Scientist: The target is a C-type lysozyme inhibitor domain-containing protein from Ideonella: MNRPLLWLALAGLSFAACSGVQASSARYHCEGGLVLQADLTPRAGRVLAGQTWWAVKRLREPAVRYRDDKKIVTLAMMGRRATWQEGNGPVLNCELVQPDFPHKF

The starting binder is a 120-residue nanobody: DVQLVESGGGLVQAGGSLGLSCAASGTISSISEMGWYRQAPGKQREMVATSFDEDSFLYADSAKGRFTISRDNAKNTVYLQMNSLKPEDTAVYYCNYLGYNSNGRFRQYWGQGTQVTVSS

Predicted complex (target, then binder):
């Protein structure tokens, strides 16, 4: 492939590529058998709780807590532990499932 | 509710570049995911790149280093710049929105899809 315009486009894109932060993924197992999959940056992300996705944003506070726009769900994180609450329901204790060996996921 | 309008698909040669855009209209929540998924014939739909805010992204491994997602919250629009395209990137690319709608319900919405075809 000897198209000079294509090469110039590739070079230009690397400059425009970065304005944000890549999310990190984590899985938690919570009381009652609930599984959470969290894809989070320090500012925002999403949480899959059971079969329901939630878009969330980190609260402006020292504690690491994420909530949705209407403040229905809360994910609070402390090291390997987390809590999950939906509405006025119980606060569920959750444990981080370490990223397994790649061959297990 | 929420309507998603995709544009920018088409046919390109391998090694080429293509930019996609998706504008969301209707009632759009301030905390929302907007991003791009793709589906090749005979394969499951897979995430390509998604954004949680103008500065918060998640990329599939296949997209890292070649694709760039960006988001303009003022326009409720998400973009995907695709470079160094390969024939295996050939797929229908779908815009996705996850957030509250006008009825106060948390929902996932999909665009109609735009075809990207990469010839060798």
């Amino acid at each position: 492939m000897n198209r000079p315009l294509l090469w110039l486009a590739l070079a230009g894109l690397s400059f425009a590529a970065c304005s944000g932060v890549q999310a990190s993924s984590a899985r938690y197992h919570c009381e009652g058998g609930l599984v959470l999959q969290a894809d989070l940056t320090p500012r925002a992300g999403r949480v899959l709780a059971g079969q329901t996705w939630w878009a969330v944003k980190r609260l402006r506070e020292p504690a690491v807590r994420y909530r949705d726009d209407k403040k229905i769900v809360t994910l609070a994180m402390m090291g390997r532990r987390a809590t999950w609450q939906e509405g006025n329901g119980p606060v569920l204790n959750c444990e981080l499932v370490q990223p397994d060996f790649p061959h297990k996921f | 509710d929420v309507q998603l309008v995709e544009s920018g698909g088409g046919l390109v040669q391998a090694g080429g570049s293509l930019g996609l855009s998706c504008a969301a209209s209707g009632t759009i929540s301030s905390i929302s995911e907007m991003g791009w998924y793709r589906q090749a014939p005979g394969k499951q739909r897979e995430m390509v790149a998604t954004s949680f805010d103008e500065d918060s992204f998640l990329y599939a491994d296949s997209a890292k280093g070649r694709f760039t997602i960006s988001r303009d919250n003022a326009k409720n629009t998400v973009y995907l710049q695709m470079n160094s395209l390969k024939p295996e990137d050939t797929a229908v690319y779908y815009c996705n929105y996850l957030g509250y709608n006008s009825n106060g319900r948390f929902r996932q919405y999909w665009g109609q899809g735009t075809q990207v075809t990469v010839s060798s």

Numbering is sequential along each chain, with no antibody scheme. How does the nanobody sit?

Colleague: Every structure and every effect on binding here is computed from a model of the interface, not measured. The binder's CDR2 pairs its backbone with target Val21 and Ala23, while its Phe52 rests on target Asp39, Ala44, Gly45 and Arg46. CDR1 and CDR3 cover the target strand from Trp53 to Lys57 and the loop from Asp68 to Lys70.

Scientist: The first replacement is Asp55Glu in CDR2, where the aspartate forms a salt bridge with target Arg43 and a backbone hydrogen bond with target Val21. Does the variant hold on more tightly?

Colleague: Seemingly yes, by the prediction, so it becomes the incumbent, the design that further replacements build on. Glutamate keeps both interactions, and binder Asp53 gains its own salt bridge to target Arg43. The extra methylene may let the two acids share that arginine.

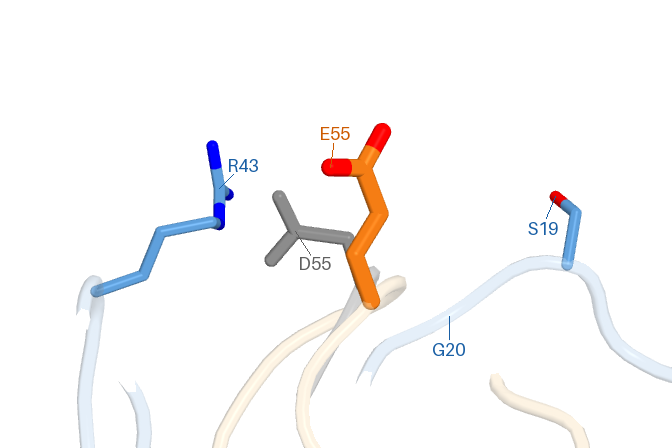
Asp55Glu beside target Ser19, Gly20 and Arg43, with the old side chain gray, the new one orange and target residues blue. Each close-up shows one of several predicted models, with close polar atoms joined by dashes; the text counts only contacts that most of the models share.

Scientist: In CDR3, Phe106 lies against target Trp54 and Ala55. Give me a call on Phe106Met: keep, cut, or indifferent?

Colleague: Keep; predicted binding improves greatly, and this is the new incumbent. Methionine touches the same residues, and binder Leu98 now reaches target Ala55. A flexible hydrophobic chain probably fits this strand better than a rigid ring, letting its neighbor settle in.

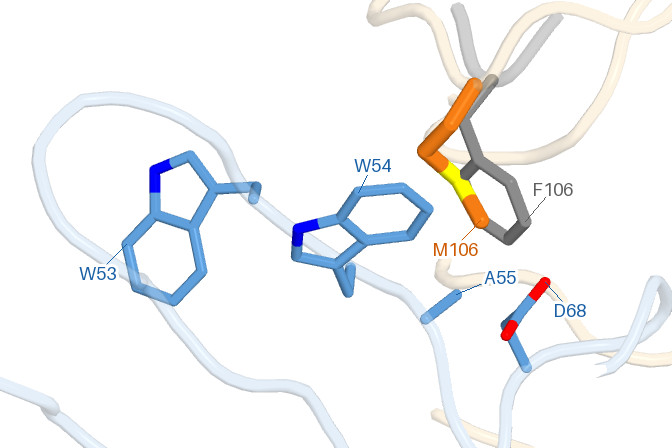
Phe106Met with target Trp53, Trp54, Ala55 and Asp68.

Scientist: Phe52Gly removes the CDR2 ring that covers target Asp39, Ala44, Gly45 and Arg46. Does this variant bind more tightly than the incumbent?

Colleague: No; predicted binding is far weaker. No reliable arrangement of the complex emerges, so I cannot describe new contacts. Glycine presumably leaves a hollow in the interface and loosens the backbone too.

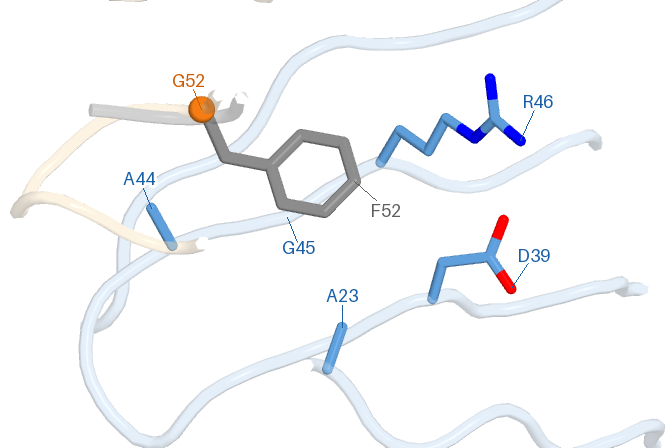
Phe52Gly, laid onto the earlier design's pose, with target Ala23, Asp39, Ala44, Gly45 and Arg46.

Scientist: Gly104 in CDR3 only grazes target Lys70. Does Gly104Trp give a firmer hold?

Colleague: Seemingly not; its modelled grip loosens. Tryptophan does lie against target Lys70, so the contacts don't explain the loss. The bulky ring may be awkward for this loop to accommodate.

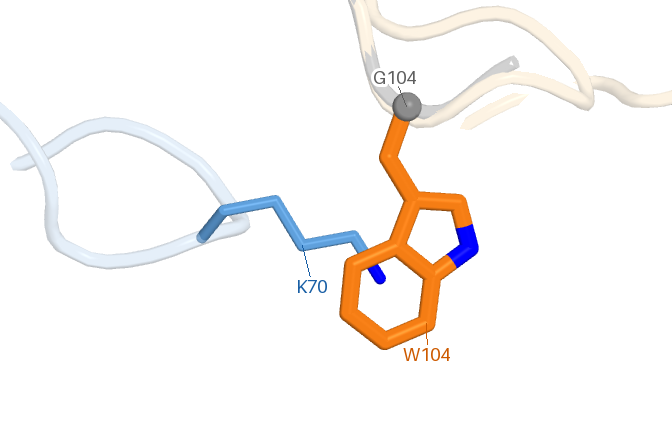
Gly104Trp beside target Lys70.

Scientist: Take that same glycine, just brushing target Lys70. What is your call on Gly104Lys?

Colleague: Indifferent; computed binding is flat, and glycine stays. The new lysine leans on target Lys70 despite their like charges. The position evidently can take a side chain, but neither replacement turns added contact into a benefit.

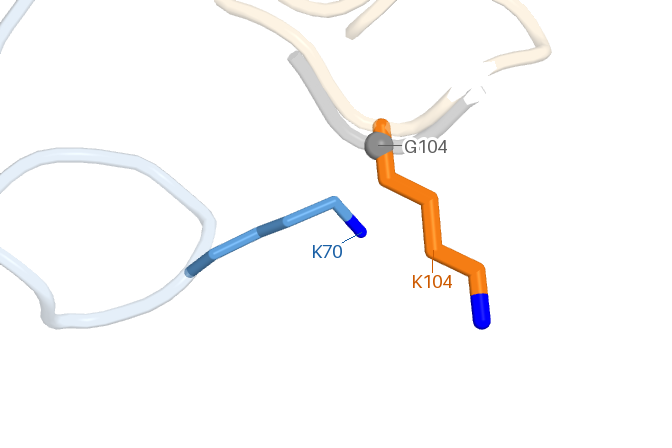
Gly104Lys beside target Lys70.

Scientist: Back to binder Phe52, over target Asp39 and Ala44 through Arg46. Does Phe52Leu bind more tightly than the incumbent?

Colleague: No; binding is predicted to be weaker. Leucine keeps target Ala44 through Arg46 but misses Asp39. Binder Glu33 trades its packing and salt bridge with target Arg46 for contact with Ala55, binder Asp53 picks up target Ala44, and binder Tyr59 loses a backbone hydrogen bond to target Gln22. Leucine seems too small to span the patch as the ring does.

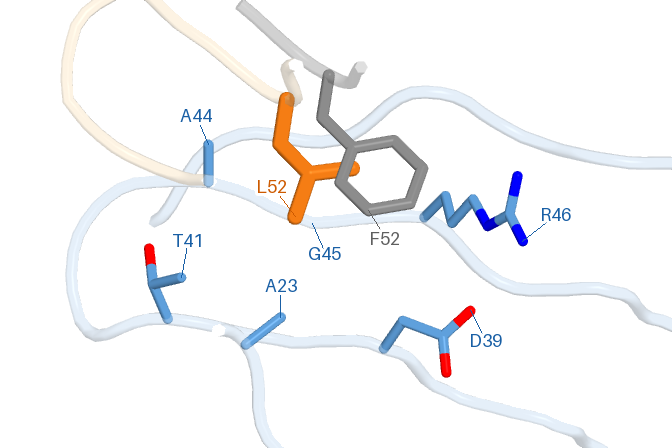
Phe52Leu with target Ala23, Asp39, Thr41, Ala44, Gly45 and Arg46.

Scientist: Glu55Asp restores the original residue where binder Glu55 meets target Val21 and Arg43, now with binder Met106 present. Does it hold on more tightly?

Colleague: Seemingly not; the predicted grip loosens. Aspartate makes the same direct contacts, but binder Asp53 switches its salt bridge from target Arg43 to Lys57. That supports the idea from the first round that this position acts partly through its neighbor.

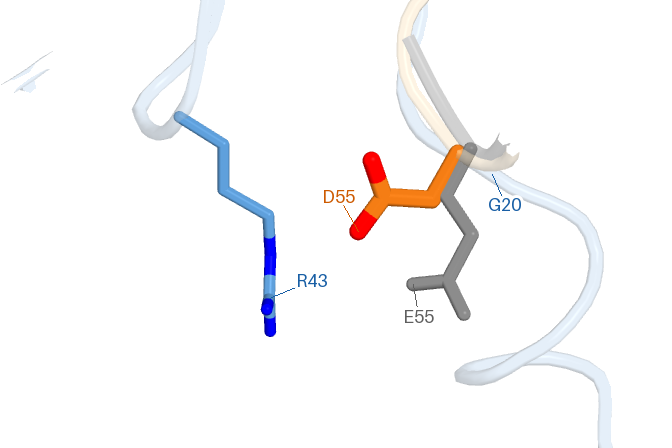
Glu55Asp with target Gly20 and Arg43.

Scientist: Gln108 in CDR3 makes only glancing contact with target Trp53. Gln108Leu: keep, cut, or indifferent?

Colleague: Cut; predicted binding worsens sharply. Leucine finds no lasting contact with the target, and binder Tyr59 loses its backbone hydrogen bond to target Gln22. Those changes hardly explain so large a drop. Perhaps the polar glutamine helps shape CDR3.

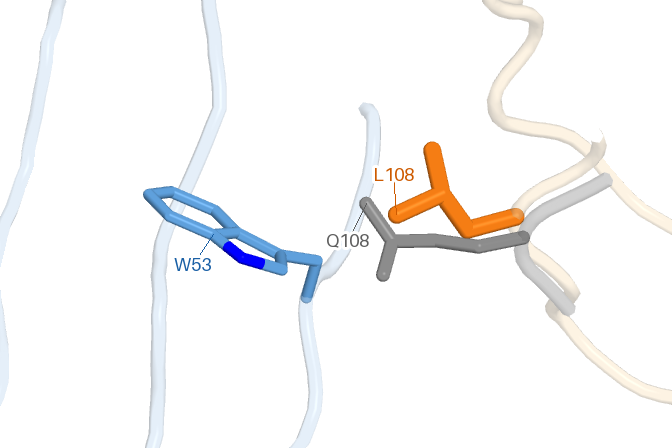
Gln108Leu beside target Trp53.

Scientist: Glu55Phe removes the binder charge that pairs with target Arg43, at the residue whose backbone bonds to target Val21. Is binding tighter than the incumbent's?

Colleague: No, modelled binding is essentially unchanged, so glutamate stays. Phenylalanine loses the salt bridge but keeps the backbone bond and still lies against the arginine. Since both it and glutamate fare better than aspartate, reach and packing may matter more here than charge.

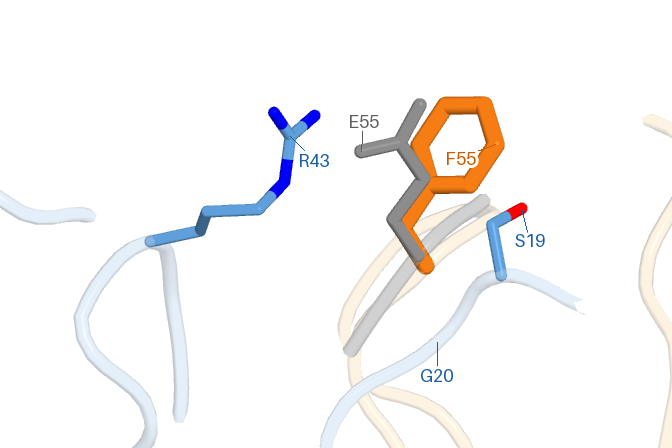
Glu55Phe with target Ser19, Gly20 and Arg43.

Scientist: Phe57 in CDR2 rests on target Gly20 and pairs its backbone with target Val21 and Ala23. Does the Phe57Trp variant hold on more tightly?

Colleague: Seemingly not; its computed grip loosens. Tryptophan retains those interactions and adds packing against target Val21 and Gln22. The contacts offer no clear cause, though the larger ring may sit less comfortably beside the paired backbones.

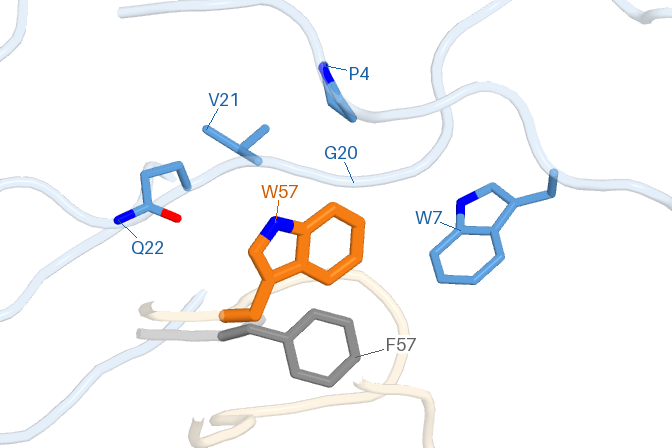
Phe57Trp with target Pro4, Trp7, Gly20, Val21 and Gln22.

Scientist: And your call on Phe57His, a smaller ring where the phenylalanine meets target Gly20, Val21 and Ala23?

Colleague: Cut; binding is expected to worsen. Histidine keeps the contact with target Gly20 and both backbone bonds, so again the cause is not evident. With a larger ring and a more polar one both losing, I infer that phenylalanine's size and hydrophobicity suit this spot.

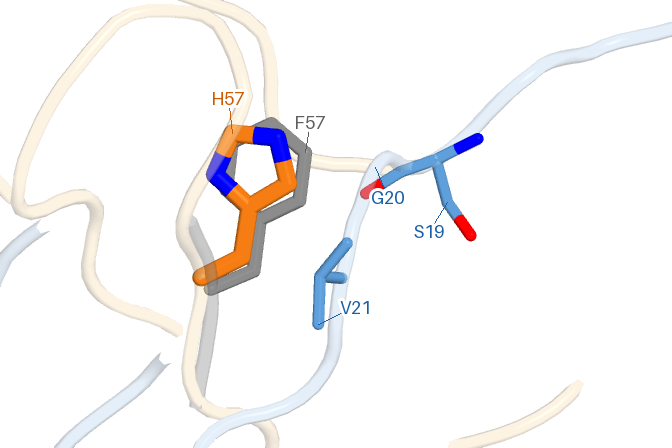
Phe57His with target Ser19, Gly20 and Val21.

Scientist: Next door, binder Leu58 touches target Ala23 and Asp39. Does Leu58Val bind more tightly than the incumbent?

Colleague: No; predicted binding is weaker. Valine reaches only target Ala23, and the nanobody shifts. Binder Phe52 loses target Asp39, binder Glu33 stops packing against target Arg46, and binder Glu55 loses its backbone bond to target Val21. New contacts with target Thr41 and Phe105 don't compensate. Leucine's longer reach probably keeps CDR2 aligned.

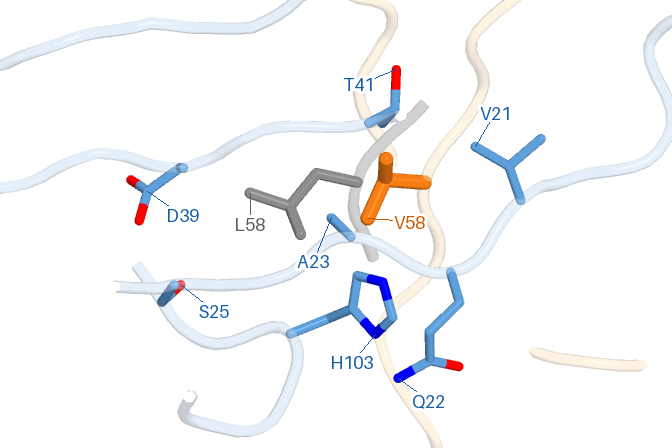
Leu58Val among target residues including Val21, Ala23, Asp39 and Thr41.

Scientist: Glu33 in CDR1 lies against target Arg46 and forms a salt bridge with it. Does the Glu33Ser variant hold on more tightly?

Colleague: Seemingly yes; predicted binding improves, making this the incumbent. Serine gives up the arginine and merely brushes target Ala55, so contacts alone don't explain the gain. A salt bridge must repay the cost of stripping water from its charges, and this one may not have. A small residue could also ease crowding.

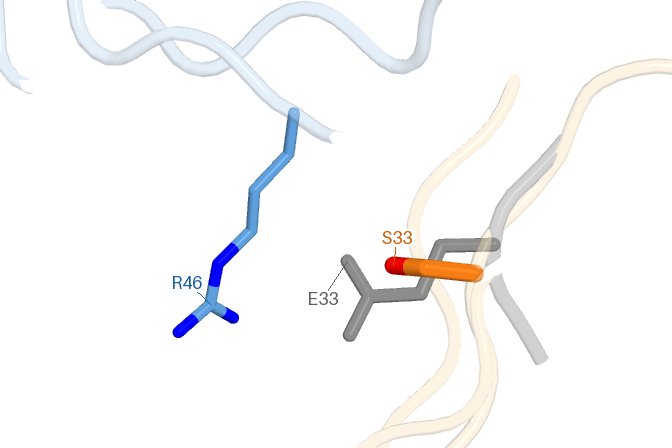
Glu33Ser beside target Arg46.

Scientist: Binder Asp53 in CDR2 has its salt bridge to target Arg43. Give me a call on Asp53Asn.

Colleague: Cut; computed binding worsens. Asparagine only skims target Arg43 and Ala44, and binder Glu55 stops packing against that arginine. Because the amide is nearly the same size as the acid, the charge is likely what matters here.

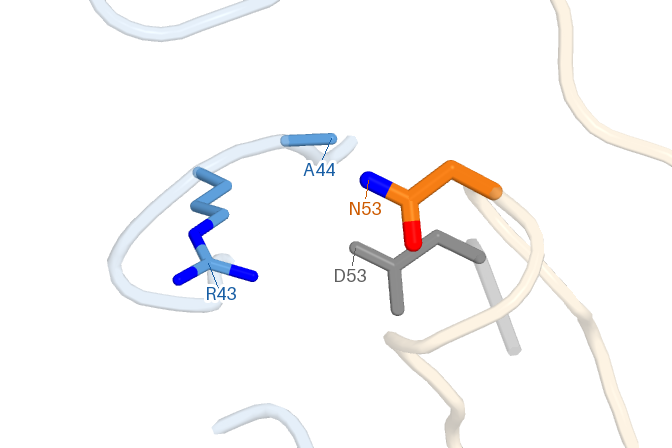
Asp53Asn with target Arg43 and Ala44.

Scientist: Binder Phe52 now touches target Ala23 as well as Asp39 and Ala44 through Arg46. Does Phe52Tyr bind more tightly than the incumbent?

Colleague: No; modelled binding is weaker. Tyrosine keeps all those contacts and adds hydrogen bonds to target Asp39 and Arg46, so no missing contact accounts for it. Burying the hydroxyl may cost more than those bonds return. Taken with glycine and leucine, this suggests a site for a full, nonpolar ring.

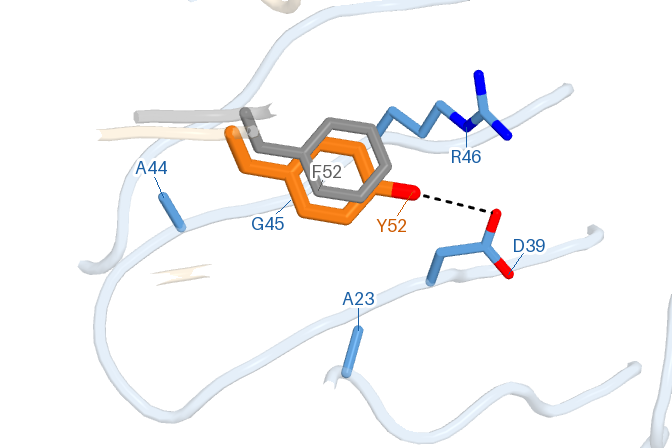
Phe52Tyr with target Ala23, Asp39, Ala44, Gly45 and Arg46.

Scientist: Ser30 in CDR1 hydrogen-bonds to target Asp69 through both backbone and side chain. Does Ser30Gln tighten the hold?

Colleague: Seemingly not; the predicted grip stays similar, and serine remains. Glutamine keeps only the backbone bond, which suggests that the serine hydroxyl contributes little.

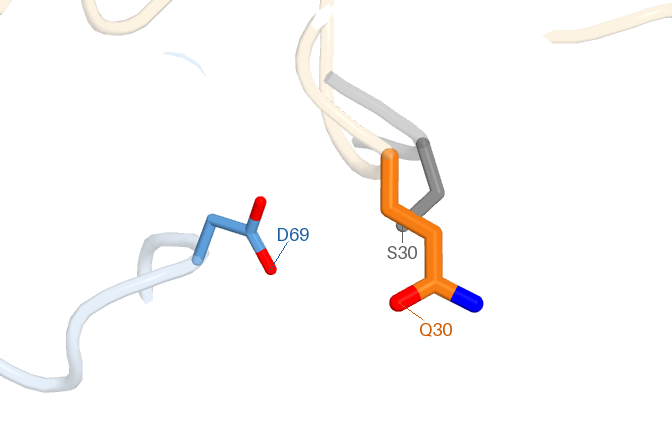
Ser30Gln beside target Asp69, with the old binder laid onto the new pose.

Scientist: Also in CDR1, Ser32 scarcely reaches target Ala55. Ser32Phe: keep, cut, or indifferent?

Colleague: Cut; predicted binding is far worse. The ring presses against target Gly45, Arg46 and Ala55, and the nanobody moves. Binder Met106 gains target Trp53, but binder Ile31 loses target Ala55 and Val56, and binder Ser30 loses a hydrogen bond to target Asp69. The ring probably acts as a wedge, lifting CDR1 from its seat.

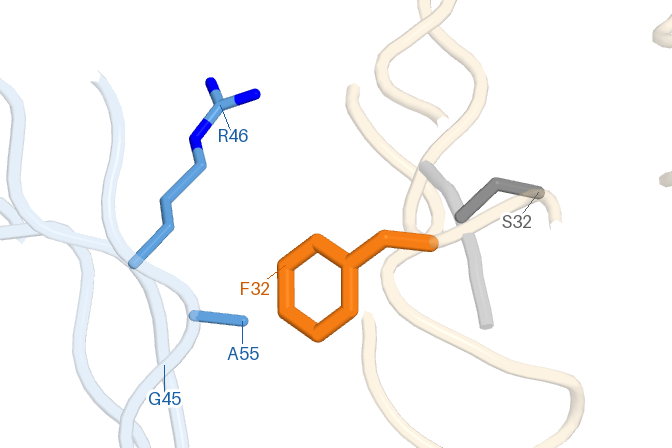
Ser32Phe with target Gly45, Arg46 and Ala55, the old binder laid onto the new pose.

Scientist: Asp53Trp puts a large aromatic in place of the binder acid paired with target Arg43. Does it bind more tightly than the incumbent?

Colleague: No; binding is predicted to be far weaker. Tryptophan lies on target Ala44 and Lys57, and the salt bridge is gone. Binder Met47 and Thr50 gain contacts with target Phe105 and Arg46, respectively. However, binder Phe52 loses target Asp39, binder Glu55 no longer packs against target Arg43, and binder Ser30 drops a hydrogen bond to target Asp69. Since asparagine does less harm, bulk probably compounds the loss of charge.

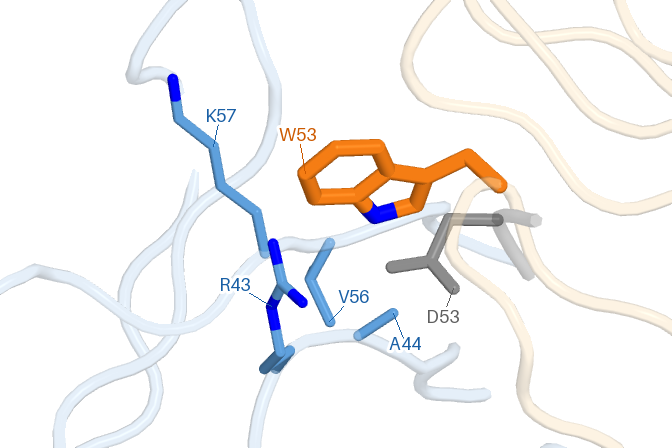
Asp53Trp with target Arg43, Ala44, Val56 and Lys57.

Scientist: Which design comes out best overall?

Colleague: Glu33Ser/Asp55Glu/Phe106Met, which has a confidently modelled interface and is predicted to bind far better than the start. Its sequence is: DVQLVESGGGLVQAGGSLGLSCAASGTISSISSMGWYRQAPGKQREMVATSFDEESFLYADSAKGRFTISRDNAKNTVYLQMNSLKPEDTAVYYCNYLGYNSNGRMRQYWGQGTQVTVSS

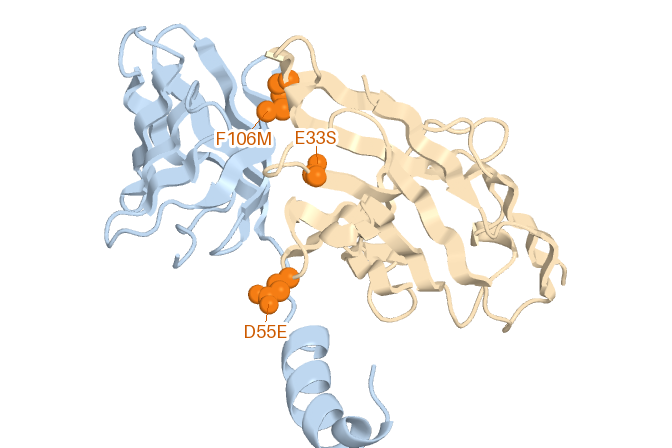
The whole final complex, with the target pale blue, the binder pale orange and the Glu33Ser/Asp55Glu/Phe106Met side chains as orange spheres.

Scientist: So what does this target want from a binder?

Colleague: The predictions favor a closely fitted CDR2. That means binder Phe52 as a nonpolar ring across target Asp39 and Ala44 through Arg46, binder Phe57 at the backbone pairing, and binder Leu58 long enough to reach target Asp39. Facing target Arg43, they favor a negative charge at binder position 53 and something longer than aspartate at 55, where glutamate and phenylalanine do about equally well.

Elsewhere on the binder, they favor flexible, hydrophobic methionine at 106, small serines at 32 and 33, and glutamine over leucine at 108. Position 30 tolerates glutamine, and 104 tolerates lysine. Binder Ile31, Tyr37, Ser56, Leu98 and Tyr100 also make contacts, but no round tests them.

They argue against bulky aromatics at binder positions 32, 53 and 104, against shrinking 52 or 58, and against swapping the rings at 52 and 57 for larger or more polar ones. Extra contacts are a poor guide here: several replacements add them and lose predicted affinity, while Glu33Ser gives up a salt bridge and comes out ahead.